# Shaping a minibinder against a Methanobacterium response regulator

The target is a two-component response regulator from Methanobacterium, possibly a single domain of the full protein, and the binder is an 81-residue minibinder.

Target sequence: MDKKVLIVEDECITSLELENKLSSWGYTPVGIAVSGEQALEMARELKPDILIMDIRLRGDEDGVEVAWKILDEMEVSLIYITAHSTDYMMERAHETSPLAYFVKPFNDGELKLALEMVMKQDVRNGPGI

Starting binder: SSERHEEIGDLLFEKFIAEYFVVNSPPGRAVFSLMVVGFLGDEYLTDEEIEEHLDTAEENLEYLEPEFREIAEEAIEEFRQ

Structure prediction before any mutation:
Amino acid sequence: MDKKVLIVEDECITSLELENKLSSWGYTPVGIAVSGEQALEMARELKPDILIMDIRLRGDEDGVEVAWKILDEMEVSLIYITAHSTDYMMERAHETSPLAYFVKPFNDGELKLALEMVMKQDVRNGPGI
Amino acid sequence: SSERHEEIGDLLFEKFIAEYFVVNSPPGRAVFSLMVVGFLGDEYLTDEEIEEHLDTAEENLEYLEPEFREIAEEAIEEFRQ
């Protein structure tokens, strides 16, 4: 059961609320990264099963680019969450083969079900190498 | 059957990724709800939860392109049998 989840989100209240929900649903939130550099460092150290990624990170960082870097090193199931979505952002995110993509605000039940599909399949796939 | 439902779930997942992967849009809700029924099935969902997902899908069929709508309608029929 104990799927490890790394949250990449620079908005503090949002990330803490998500961490609490994940714990209540039986997942193990292993940390919250607020930048791409931190996300890479934490992914390497903590080896999460699931990555919840905000596409819009502070500075020049792009969550899709960060996801590619992580996927290049390990297998992880990927869920995107974003406050603002464009066709271009969706297309780039799509190329990383995510499990799901959510636009804020979203229903907690929908996120929970997306995570449950990961548990049923027990599959962590990245782009083909 | 469980195998047939998973096969339908796999098909819906392919379409979801290609066209409707934004879960919380009306067309995304339709496909995602059906995908949940197909993948999770009665091992994880009660009959009531299954029917709720099928109702959600049915309420959002009008937002699907006609060819995907036909696939979704067939899936609903299969899952209700």

The site includes a helical stretch of the target around M90 and H94, a loop and strand from S97 to V103, and a helix running through E110 to Q121. All structures and outcomes described here are predictions from a model, untested by experiment. Each variant is compared with the working design, the best one so far. Substitutions always refer to the binder.

## The first two helices and their connecting loop

The first variant combines E6M in helix 1, I17L in the loop, and F32Y and M35F in helix 2, and is predicted to be harmful. Neither it nor the starting binder can be placed reliably on the target, so contacts offer no explanation.

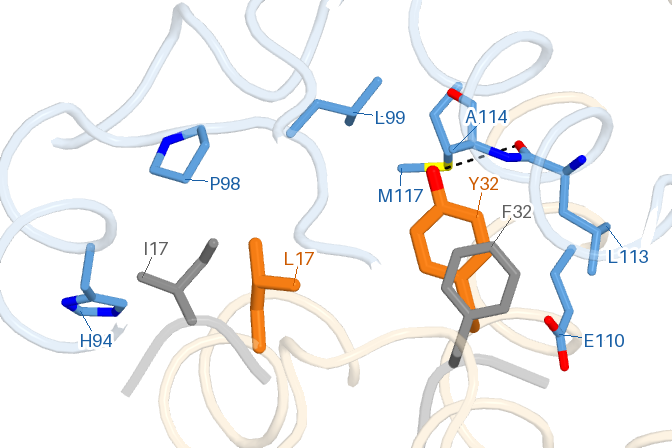
F32Y and I17L near target H94, L99, E110 and M117, with old side chains in gray, new ones in orange and target residues in blue. Each close-up shows one of several predicted models, with close polar atoms joined by dashes; the description keeps to bonds found in a majority of the models.

The loop substitutions F21M and V22Y are expected to hurt. They exchange an aromatic ring for a flexible chain and add a ring next door, but the binding mode stays uncertain.

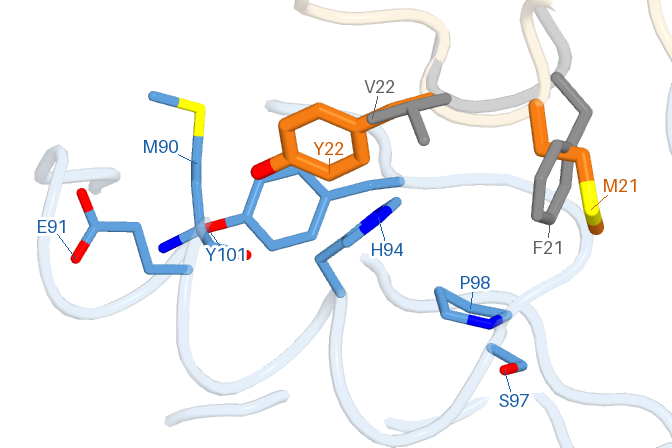
F21M and V22Y near target M90, H94 and Y101, with the old binder laid onto the new pose.

With V22Y and E65D, the latter shortening an acid in a later loop, the modelled interaction gets weaker. Again there are no dependable contacts to interpret.

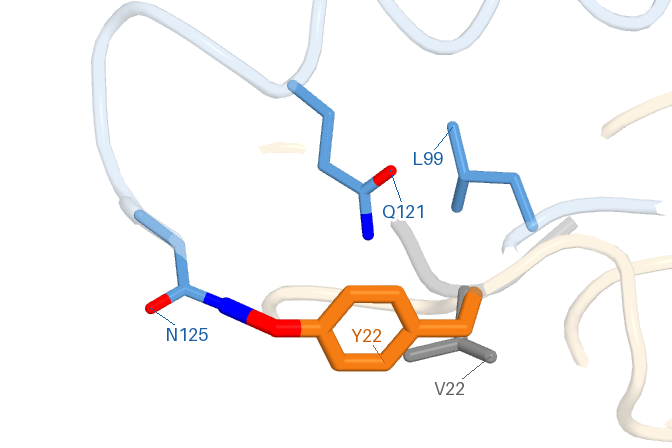
V22Y near target L99, Q121 and N125, with the old binder laid onto the new pose.

V23E in the loop and L40Y in helix 2 are predicted to be harmful. Both give up an aliphatic side chain for a more polar one, and the placement remains unresolved. The starting binder is still the working design.

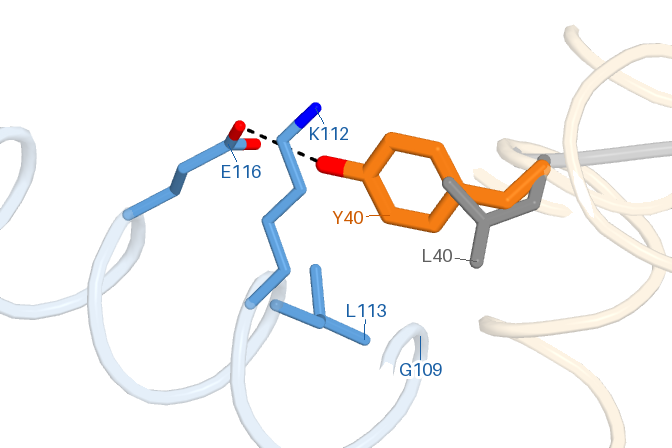
L40Y near target K112, L113 and E116, with the old binder laid onto the new pose.

## Around target K120, E110 and the strand

The variant carrying E6Y, F16M, S33D and H53R is predicted to bind more tightly, and now has a well-defined position on the target. Binder Y6 rests against target K120 and hydrogen-bonds to its backbone, while R53 in helix 3 forms a salt bridge with target E110. M16 makes no lasting contact, and D33 lies close to the like charge of E110. The tyrosine and arginine are plausible contributors, but neither is isolated. All four substitutions are carried forward.

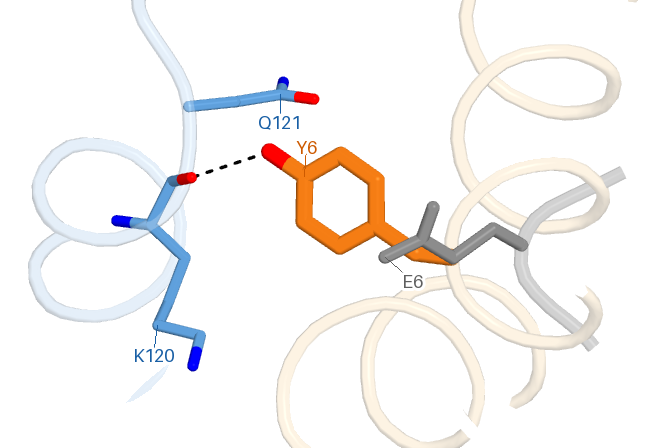
E6Y beside target K120 and Q121.

F21M together with N24D is expected to hurt, and the placement becomes uncertain again. Beforehand, binder F21 lies against target M90, H94, P98 and Y101, sharing a backbone hydrogen bond with Y101, and binder N24 hydrogen-bonds to the backbone of target V103. The comparison cannot assign the loss to either change.

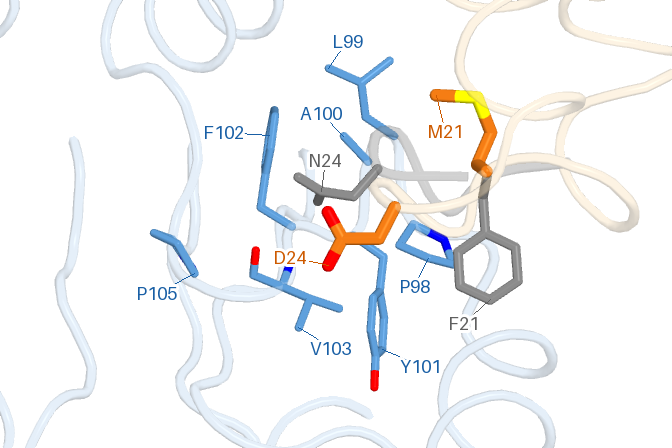
F21M and N24D near target P98, Y101 and V103, with the variant laid onto the earlier design's pose.

When F21M is paired with V37I in helix 2, the modelled interaction gets stronger. M21 keeps the contacts of the phenylalanine, including the backbone bond, and also reaches target A93. Position 37 has no persistent contact before or after. A flexible methionine may fit this largely nonpolar patch better than a rigid ring, although an indirect effect of I37 remains possible. Both join the working design.

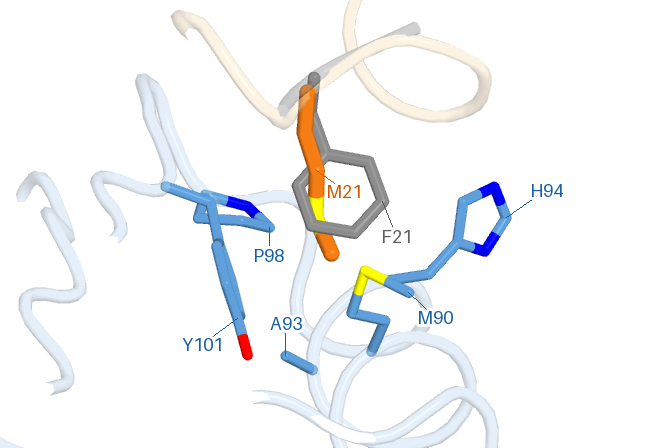
F21M among target M90, A93, H94, P98 and Y101.

I17L with E43W is predicted to be harmful. Binder residue 17 touches target L99 as either isomer. In helix 2, however, E43 forms a salt bridge with target K120, whereas tryptophan only leans against the lysine. Losing the charge pair is the likelier cause, and the variant is set aside.

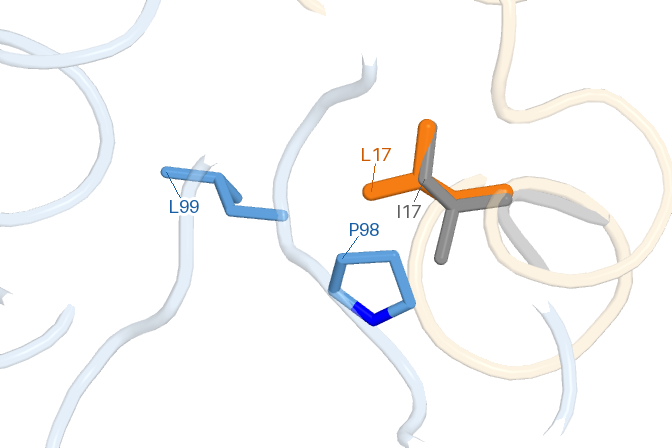
I17L beside target P98 and L99.

The combination of Y6E, M21F, V22D and F39L is predicted to bind more weakly, and loses its defined placement. It alters Y6 at target K120 and Q121, M21 in its patch, V22 against target M90 and Y101, and F39 against target M117 and Q121. Putting a charge into the nonpolar contact at 22 or shrinking the side chain at 39 could each be costly, but their effects cannot be separated.

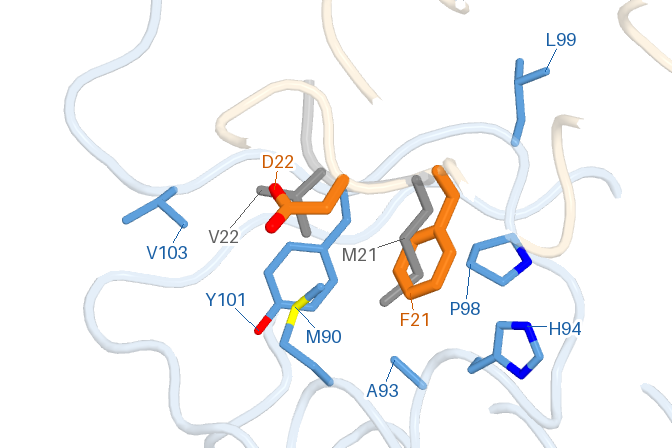
M21F and V22D near target M90, H94, P98 and Y101.

## The loop along target S97 to F106

I17R and P66E together are predicted to be helpful. Where isoleucine touches only target L99, arginine lies along P98 and L99 and hydrogen-bonds to the backbone of S97 and P98. Its long stem and polar tip appear suited to a loop offering both nonpolar surface and backbone carbonyls. Position 66, in helix 4, has no steady contact as either residue, while binder Y44 gains a hydrogen bond to target E116. Both substitutions are kept, with the credit unresolved.

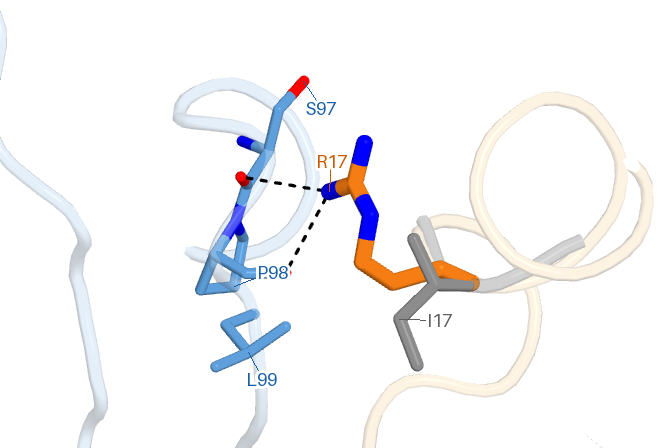
I17R beside target S97, P98 and L99.

N24D alone is expected to help, and enters the working design. Asparagine rests against target V103 and hydrogen-bonds to the backbone of V103 and P105, whereas aspartate only grazes V103 and F106. The contacts do not explain the gain. They do suggest that those bonds are dispensable here, and the earlier failure of N24D with F21M evidently depended on its context.

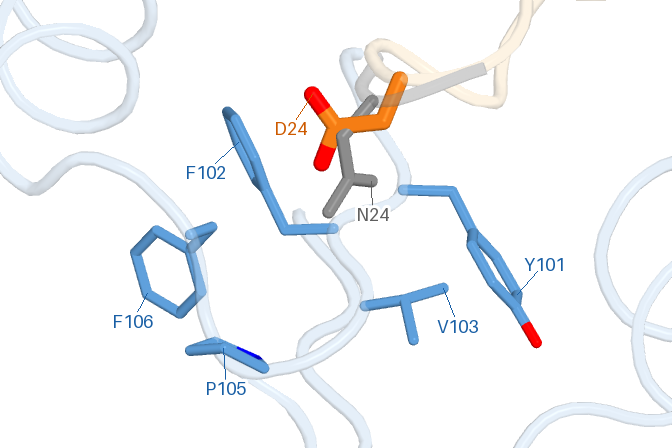
N24D near target V103, P105 and F106.

## Helix 2 and the patch around target M90

With V22Y and L40I, the modelled interaction gets weaker. Y22 retains the contacts of valine with target M90 and Y101 and adds V103, while residue 40 meets target L113, E116, M117 and K120 either way. Touching more of the target is therefore no guarantee of improvement, and the pair is dropped.

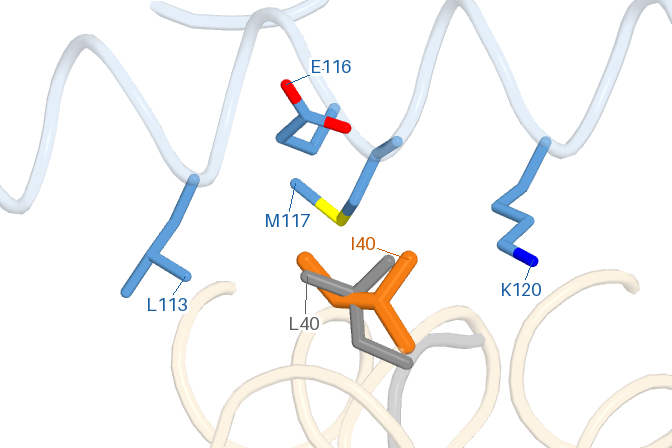
L40I against target L113, E116, M117 and K120.

Y6E with L40I is predicted to bind more tightly. By this stage Y6 only brushes target K120, Q121 and R124, and the restored glutamate merely skims R124, whose positive charge may suit it. I40 has the same neighbours as leucine.

The binder loop also shifts. M16 takes over from A18 a backbone hydrogen bond to target H94, A18 settles against target E91 and H94, and R17 loses its bond to S97 and its contact with L99. Both substitutions are carried forward. Since I40 is accommodated here, Y22 seems the likelier liability in the preceding variant, in keeping with its earlier appearances.

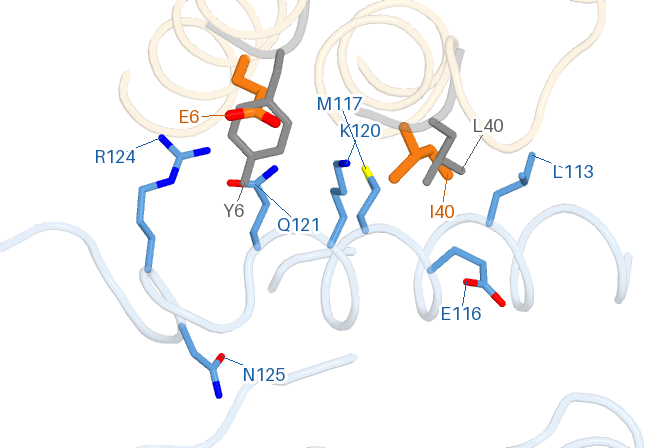
L40I and Y6E near target L113, M117, K120 and R124.

M21I on its own is predicted to be very harmful. Isoleucine still meets target A93, H94, P98 and Y101, and regains a backbone bond to Y101 that M21 no longer makes, but it loses M90. The loop slips back toward its former arrangement: R17 recovers contacts with P98 and L99, the H94 bond returns from M16 to A18, and A18 no longer nestles against E91 and H94. Both methionine and phenylalanine reach M90, so the shorter, β-branched isoleucine probably fails to span the patch. M21 stays.

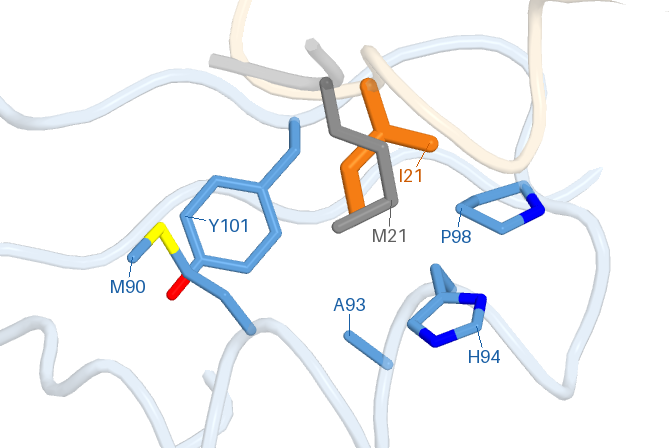
M21I among target M90, A93, H94, P98 and Y101.

F32L with F39L is expected to hurt badly, and leaves the binder without a reliable placement. In the working design, F32 covers target E110, A114 and M117, and F39 covers M117 and Q121. Leucine is also hydrophobic but smaller, so at least one of these broad rings appears necessary around M117. Both phenylalanines are retained.

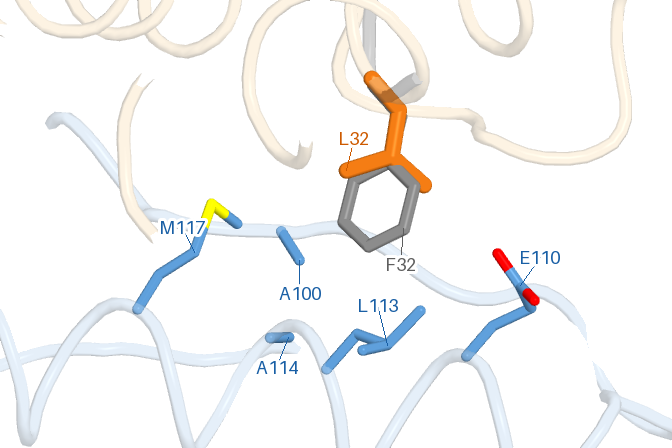
F32L near target E110, A114 and M117, with the variant laid onto the earlier design's pose.

The variant with A18K and I40L is predicted to bind far more weakly and is not kept. Lysine gives up the close fit of alanine against target E91 and H94, touching S97 and making a backbone bond to H94 instead, with no salt bridge to E91. M16 loses its H94 bond and E43 no longer rests against target K120, although F13 gains contact with target Q121 and M21 a backbone bond to Y101. Residue 40 keeps its neighbours. The bulky lysine may displace the loop, but the return to leucine could share the blame.

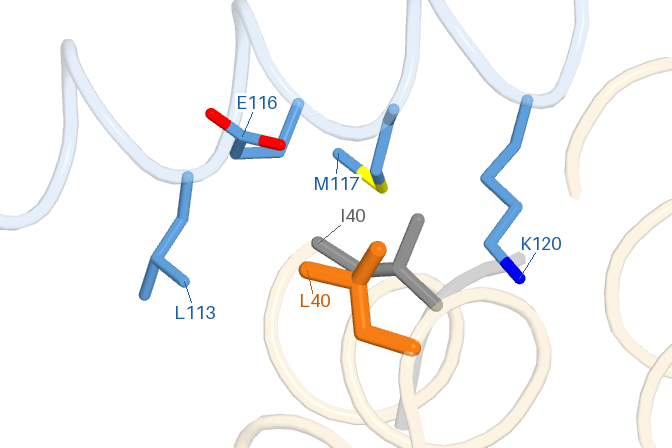
I40L against target L113, E116, M117 and K120.

## What the target asks of a binder

The best design is the one reached with Y6E and L40I. It is predicted to bind far more tightly than the start, with a well-defined interface, and differs from it by F16M, I17R, F21M, N24D, S33D, V37I, L40I, H53R and P66E.

Final binder: SSERHEEIGDLLFEKMRAEYMVVDSPPGRAVFDLMVIGFIGDEYLTDEEIEERLDTAEENLEYLEEEFREIAEEAIEEFRQ

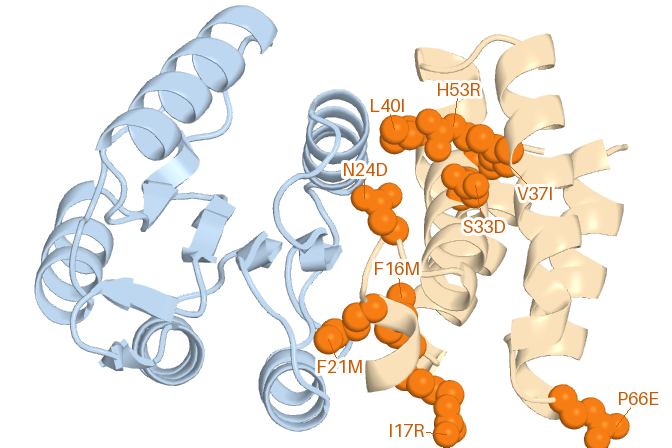
The whole final complex, with the target in pale blue, the binder in pale orange and side chains that differ from the start as orange spheres.

The predictions favor a binder that covers two largely nonpolar surfaces. On the first, from target M90 to F102, they favor a long, flexible methionine at binder position 21, flanked by small residues at 18 and 22. Binder F13 covers target S97 to L99, and backbone hydrogen bonds join M16 to target H94 and V23 to target Y101.

On the second, around target L113 and M117, they favor aromatic rings at binder positions 32 and 39, supported by M35, V36 and I40. Complementary polar groups line the edges: binder R29 and R53 at target E110, E43 at K120, and Y44 at E116. Several of these residues were never varied singly, so their roles are inferred from contacts.

The predictions argue most directly against isoleucine at 21. With less certainty, because the changes came in combinations, they also disfavor shrinking the helix 2 rings, placing bulk or charge at 18 or 22, and removing the acid at 43.